Side-chain swaps in a minibinder for a lipocalin-like protein

The target is a lipocalin-like domain-containing protein from Hyphomicrobiales.

Target sequence: MSAIRPACPRAKMNKAMLTFLVTIATLAALPTSARSQEAPEASLVGSWRLTAVYDQFTDGRRRDTWGNSPQGMLQFAANGLFTAAIMAGDRAPRAGTVPSDPVGPAFAYYGTYEVNTSAKTFTFHVQQSTWPQWNGATLNRTITELTSRSLKVVAAPIRDPQGGEFQPHLEFERIP

Starting binder sequence: NPYYRYLQDRMDEKFRRARENNVDVDEASQFARIFEDLMDEVDEDDDDDDDDDSEEDREELEEAKEQLYMEYRIFASF

The predicted pose of the binder on its target:
Amino acid sequence: MSAIRPACPRAKMNKAMLTFLVTIATLAALPTSARSQEAPEASLVGSWRLTAVYDQFTDGRRRDTWGNSPQGMLQFAANGLFTAAIMAGDRAPRAGTVPSDPVGPAFAYYGTYEVNTSAKTFTFHVQQSTWPQWNGATLNRTITELTSRSLKVVAAPIRDPQGGEFQPHLEFERIP
Amino acid sequence: NPYYRYLQDRMDEKFRRARENNVDVDEASQFARIFEDLMDEVDEDDDDDDDDDSEEDREELEEAKEQLYMEYRIFASF
Repeated sequence: MSAIRPACPRAKMNKAMLTFLVTIATLAALPTSARSQEAPEASLVGSWRLTAVYDQFTDGRRRDTWGNSPQGMLQFAANGLFTAAIMAGDRAPRAGTVPSDPVGPAFAYYGTYEVNTSAKTFTFHVQQSTWPQWNGATLNRTITELTSRSLKVVAAPIRDPQGGEFQPHLEFERIP
Repeated sequence: NPYYRYLQDRMDEKFRRARENNVDVDEASQFARIFEDLMDEVDEDDDDDDDDDSEEDREELEEAKEQLYMEYRIFASF
């Protein structure tokens, strides 16, 4: 049953300041490795378990958009492929459902990636996603910490329509 | 909520058109812009119909807007 509305009712909505554009243009070149005395660099390659995801507002407030205990994994392969998945922690089985029924927020996508070591960024080129609107998307992330055990990234700042500006933050630990 | 599918379909179409016209833009940036454009269109399409059920319809539309915001924001954060 669908309700057809010829005109959308009037709704009061604050128009938030707009978003920001693509920040870091990625360069094709693979930085060739450390030709020398740079401190030992940790590599993105490998498997990473999600340990935190939250929106950090400029006024100091944090918002846990994925809930209390999201679970997730991020994989970077040496051949340039990646896979990412996250699931909200409160997804309990529900009787009477089939595999395609939603049981809570979940999101996964895969494709290729590129790294810009001097800018400390990486870019995902999404080939397929559980939300098909993301197919073909380009997602840019800034690395704020990368060690042999830890990866922290932030996305570009986003204007919140209900006021304020925030950056999504994601934190991971390496899976040995 | 019946308005959620309507808003979702509109959002999907805006994403499709944006990709056809400008494939080099970060999709997170496109999401926020497209979402605001949709909200502006919905707000500007104020109709003069004052049916008896317009308050209930307004509440359902506002709930759908909030649901759309929360669902899309979740994906933009990952």

Nothing here was tested at the bench; all structures and changes in binding are a model's predictions.

The first design is p.Asp12Arg/p.Phe78Tyr. In the binder, Asp12 grazes target Gln133, while the terminal Phe78 nestles among target Ala84, Ala85, Ile86, Phe107, Tyr109 and Leu170. Predicted affinity is lower, and the starting binder remains the incumbent. No reliable pose emerges, so the new contacts are unknown. A hydroxyl may suit this largely nonpolar pocket poorly, but either swap could be responsible.

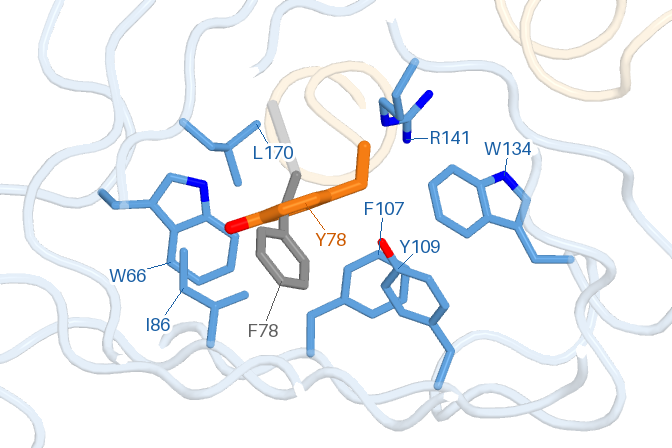
The p.Phe78Tyr site with target Ile86, Phe107, Tyr109 and Leu170, showing the old side chain in gray, the new in orange and target residues in blue. Here and below, any dashes link polar atoms that lie close in one sampled model; the description keeps to bonds found in a majority of the models.

In p.Lys65His/p.Tyr72Phe, the binder's third helix changes at Lys65, which has no stable partner, and Tyr72, which rests on target Trp131. The score is essentially unchanged, and neither swap is kept. The pose moves, but His65 stays unengaged and Phe72 still meets that tryptophan, suggesting that the hydroxyl is dispensable.

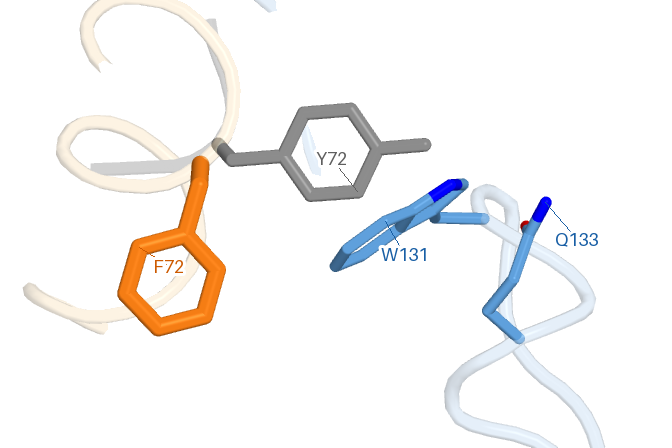
The p.Tyr72Phe site with target Trp131 and Gln133.

The design p.Ala32Leu/p.Leu61Phe alters Ala32, on the second helix against target Ile158, and Leu61, which lacks a lasting contact. It ties with the incumbent and is set aside. Phe61 finds no partner, while Leu32 additionally reaches target Pro161 and Phe166. The binder shifts and loses hydrogen bonds to the backbone of target Thr138 and Asn140, perhaps cancelling the extra packing.

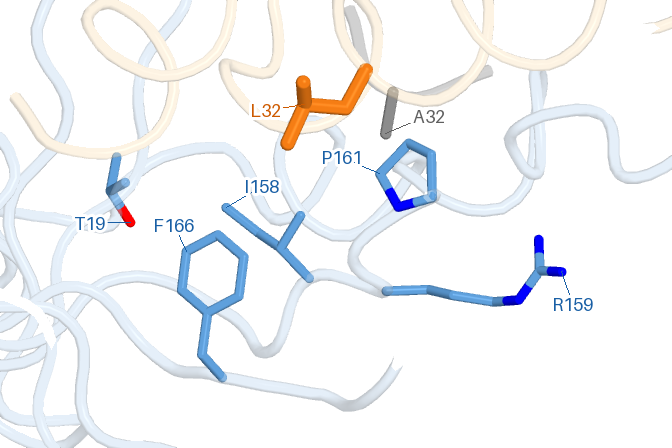
The p.Ala32Leu site with target Ile158, Pro161 and Phe166.

Next, p.Tyr3Phe/p.Tyr6Arg replaces two first-helix tyrosines, neither consistently touching the target. Predicted affinity holds level, and the incumbent stays. The replacements are equally unengaged, which probably explains the tie despite a shifted pose.

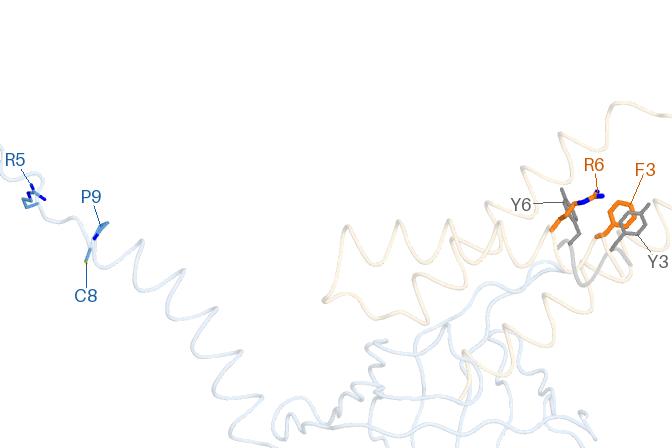
The p.Tyr3Phe/p.Tyr6Arg sites with target Arg5, Cys8 and Pro9.

With p.Ala32Val/p.Ser77Thr, the alanine against target Ile158 changes alongside Ser77, which hydrogen-bonds to target Asp55 and touches target Pro168. The score barely moves, so the pair is dropped. Val32 adds contact with target Arg159, while Thr77 loses the hydrogen bond. Gains and losses may balance as the binder resettles.

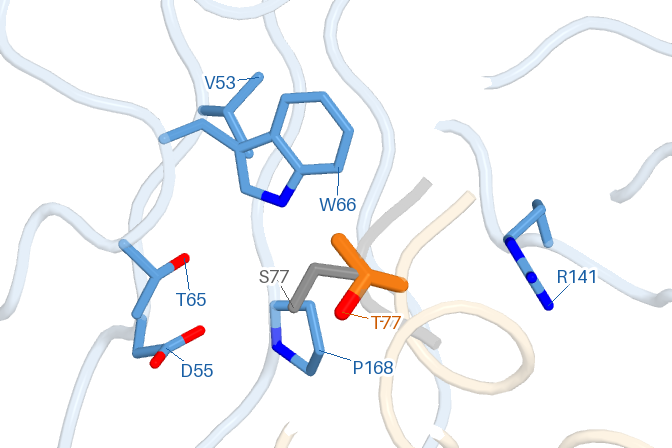
The p.Ser77Thr site with target Asp55, Thr65 and Pro168.

The single swap p.Ile74Leu concerns a third-helix residue that lies against target Thr65 and Trp66, its backbone hydrogen-bonded to the latter. This design is superior by the score and becomes the incumbent. Leu74 preserves those contacts and adds target Pro105 in an adjusted pose. Leucine branches farther from the backbone than isoleucine and generally favors helices, so both fit and folding may benefit.

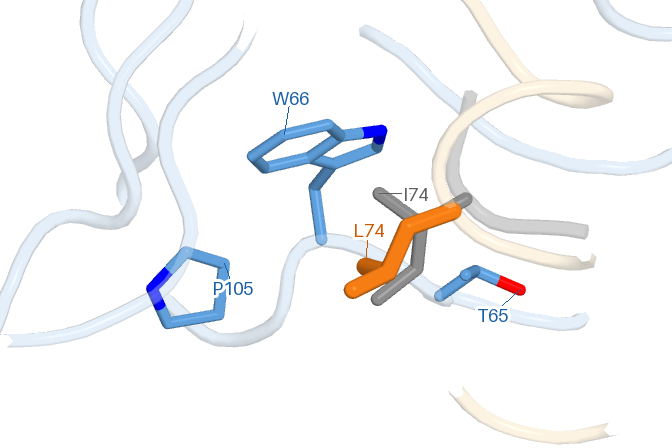
The p.Ile74Leu site with target Thr65, Trp66 and Pro105.

In p.Asp12Asn/p.Phe75Ile, the outgoing Asp12 now hydrogen-bonds to target Gln133, and Phe75 contacts target Phe107 and Trp131. Predicted affinity rises, and both swaps are carried forward. Asn12 keeps the hydrogen bond without the charge; Ile75 keeps both aromatic partners and adds target Trp134. A compact branched side chain may fit better among these rings, though the two swaps' contributions cannot be separated.

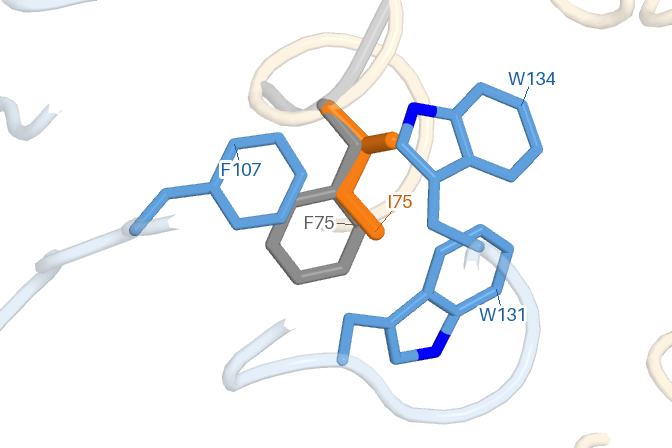
The p.Phe75Ile site with target Phe107, Trp131 and Trp134.

The design p.Glu36Asp/p.Ser77Tyr changes Glu36, salt-bridged to target Arg159, and Ser77, which bonds to target Asp55 beside target Thr65. It is far inferior by the score and is discarded. Asp36 retains the bridge, and Tyr77 keeps the hydrogen bond while touching target Val53 and Pro168. However, binder Asn12, Phe15 and Glu27 lose contacts with target Gln133 or Trp134. The bulky ring may lever the binder away, although the shorter acid could also contribute.

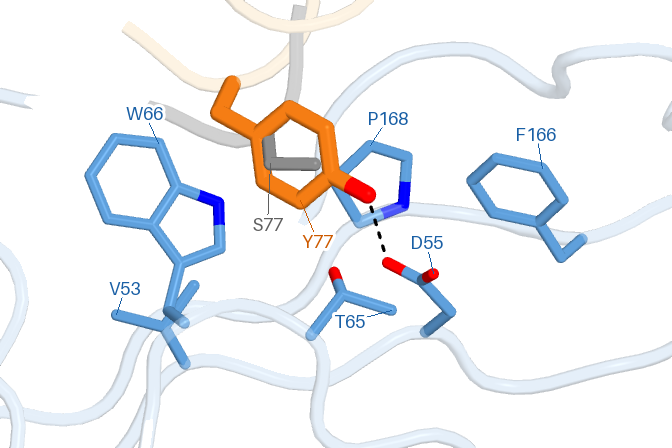
The p.Ser77Tyr site with target Val53, Asp55 and Pro168.

Alone, p.Glu36Phe replaces the acid paired with target Arg159. Predicted affinity falls, and the incumbent stands. Phe36 spreads over target Arg159, Asp160 and Pro161, but cannot form a salt bridge, and the pose shifts. Added packing seems a poor substitute for charge pairing here.

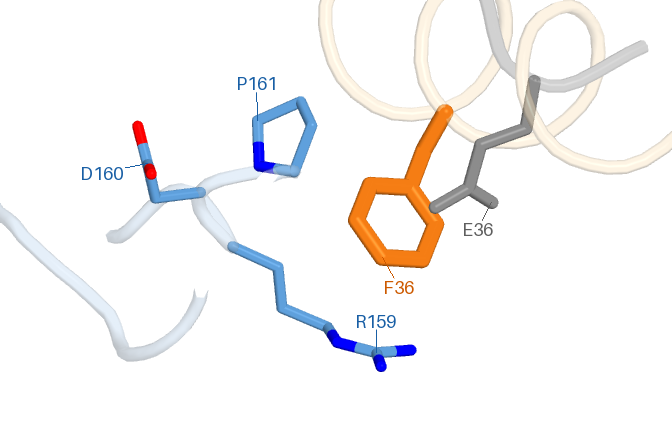
The p.Glu36Phe site with target Arg159, Asp160 and Pro161.

For p.Ala76Val, the original residue only brushes target Ile158 and Pro168. The result is superior by the score and takes over as incumbent. Val76 sits against target Ile158, which binder Phe31 now also reaches, and binder Glu66 gains a hydrogen bond to target Gln162. The two extra methyl groups plausibly fill a nonpolar gap.

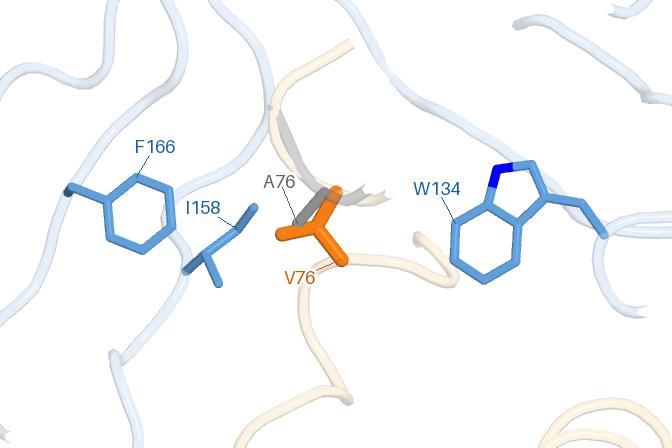
The p.Ala76Val site with target Trp134, Ile158 and Phe166.

The swap p.Phe78Met returns to the terminal pocket, where phenylalanine also forms backbone hydrogen bonds to target Tyr109 and Arg141. With lower predicted affinity, this design is not retained. Met78 picks up target Trp66 but loses target Ala84, Ala85 and Leu170 and the bond to Tyr109. A flexible chain apparently fills the pocket less well than a flat, nonpolar ring.

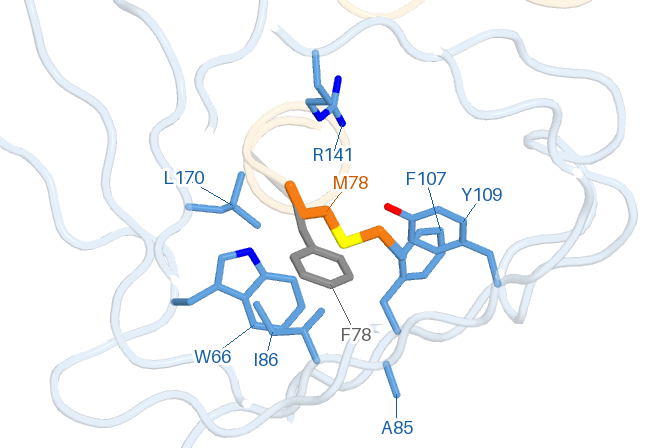
The p.Phe78Met site with target Trp66, Ile86, Phe107 and Tyr109.

Two charges reverse in p.Glu27Lys/p.Glu66Lys. Binder Glu27 touches target Trp134 and Ala137 and pairs backbone to backbone with target Thr138; binder Glu66 bonds to target Gln162. The design is inferior by the score and is dropped. Lys27 keeps its predecessor's contacts, whereas Lys66 has no steady partner and the pose moves. The lost bond may matter, as may added positive charge facing an arginine-bearing surface.

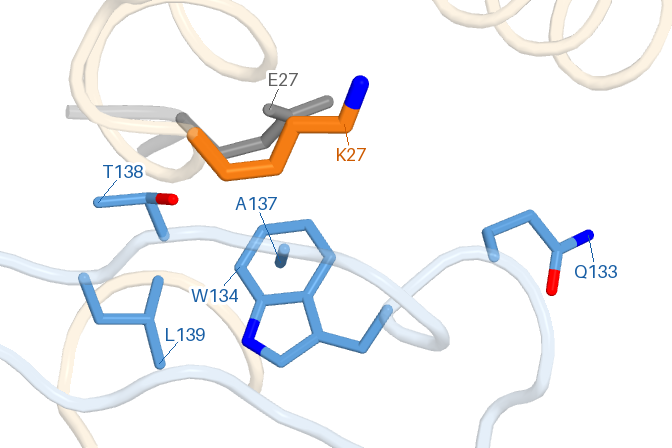
The p.Glu27Lys site with target Trp134, Ala137 and Thr138.

In p.Ala28Met, the residue replaced is a second-helix alanine against target Trp134. Predicted affinity declines, so alanine stays. Met28 contacts target Ala155 and Ile158 instead, while binder Arg19 and Asp26 lose packing on target Gly136 and Ala156, respectively. The longer chain probably disturbs a close approach.

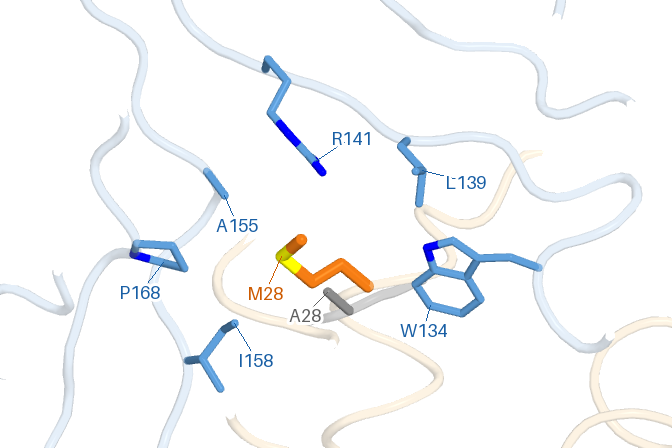
The p.Ala28Met site with target Trp134, Ala155 and Ile158.

The design p.Ala28Ile/p.Ala32Asp changes that same alanine and Ala32, now against target Arg159 and Pro161. Predicted affinity is much lower, and both swaps are rejected. Like methionine, Ile28 leaves target Trp134 for Ile158. Asp32 touches target Arg159 without a salt bridge and loses the proline. Crowding at 28 and an unpaired charge at 32, where nonpolar replacements were tolerated, may compound each other.

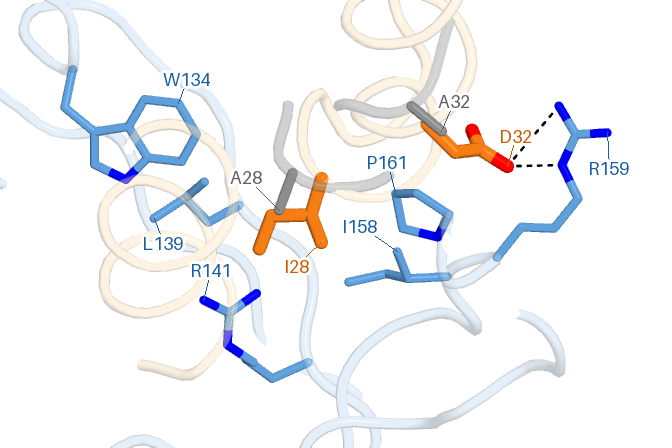
The p.Ala28Ile/p.Ala32Asp sites with target Trp134, Ile158, Arg159 and Pro161.

With p.Glu27Asp/p.Tyr72Phe, the changes fall on the glutamate beside target Trp134, Ala137 and Thr138 and the tyrosine on target Trp131. Superior by the score, this design becomes the incumbent. Asp27 leaves target Trp134 but adds a hydrogen bond to the backbone of Thr138. Phe72 moves to target Pro161, and binder Phe31 engages both tryptophans. The shorter acid may be better placed to bond, but the earlier tie involving Phe72 came in another background and does not settle the credit.

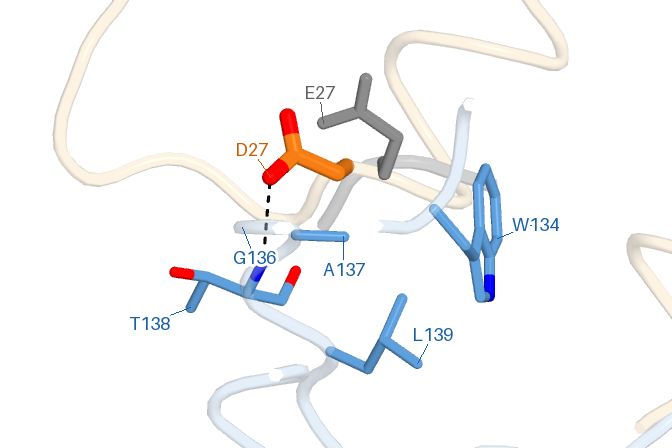
The p.Glu27Asp site with target Trp134, Ala137 and Thr138.

In p.Phe15Tyr/p.Arg16Glu, the first helix changes at Phe15, against target Trp134, and Arg16, which has no regular partner. Predicted affinity drops, leaving the incumbent in place. Tyr15 retains the contact and Glu16 makes none, so the local contacts do not explain the decline. The pose shifts, however, and binder Phe31 loses target Trp131 and Trp134.

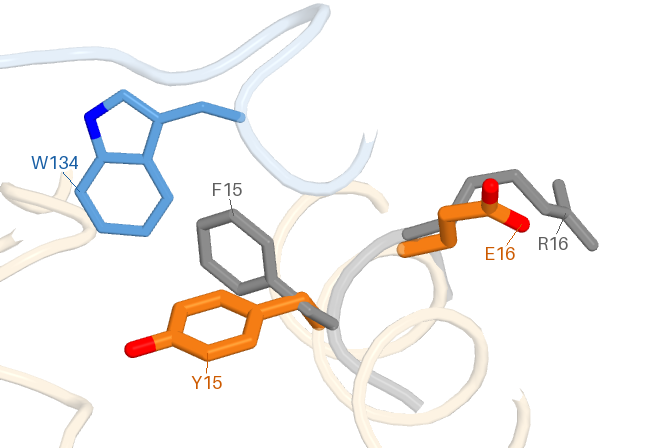
The p.Phe15Tyr/p.Arg16Glu sites with target Trp134, the old binder overlaid on the new pose.

The best design overall is p.Asp12Asn/p.Glu27Asp/p.Tyr72Phe/p.Ile74Leu/p.Phe75Ile/p.Ala76Val. Its predicted affinity is far higher than the starting binder's, and its interface is modelled with confidence.

Final binder sequence: NPYYRYLQDRMNEKFRRARENNVDVDDASQFARIFEDLMDEVDEDDDDDDDDDSEEDREELEEAKEQLYMEFRLIVSF

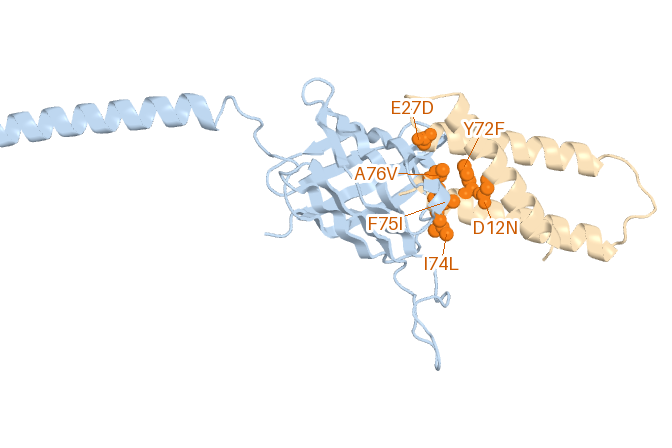
The final complex, with the target pale blue, the binder pale orange and side chains that differ from the start as orange spheres.

For this target, the predictions favor a nonpolar core at the binder's C-terminal end: Phe78 in the pocket lined by target Ile86, Phe107, Tyr109 and Leu170, Leu74 against target Trp66 and Pro105, and Val76 against target Ile158 and Phe166. Binder Phe15, Phe31 and Ile75 cover target Trp134, the latter two also reaching Trp131, while binder Phe35, Met39 and Phe72 gather around target Pro161.

Around this core, the predictions favor well-placed polar groups: binder Asn12 and Arg19 at target Gln133, binder Asp26 and Asp27 along the backbone at target Asn140 and Thr138, an acid at binder position 36 for target Arg159, and binder Glu66 for target Gln162. They disfavor enlarging binder Ala28 or replacing Phe78 or Glu36 with methionine or phenylalanine, respectively. On the weaker evidence of paired swaps, they also argue against tyrosine at binder positions 77 and 78, aspartate at 32, and lysines at 27 and 66.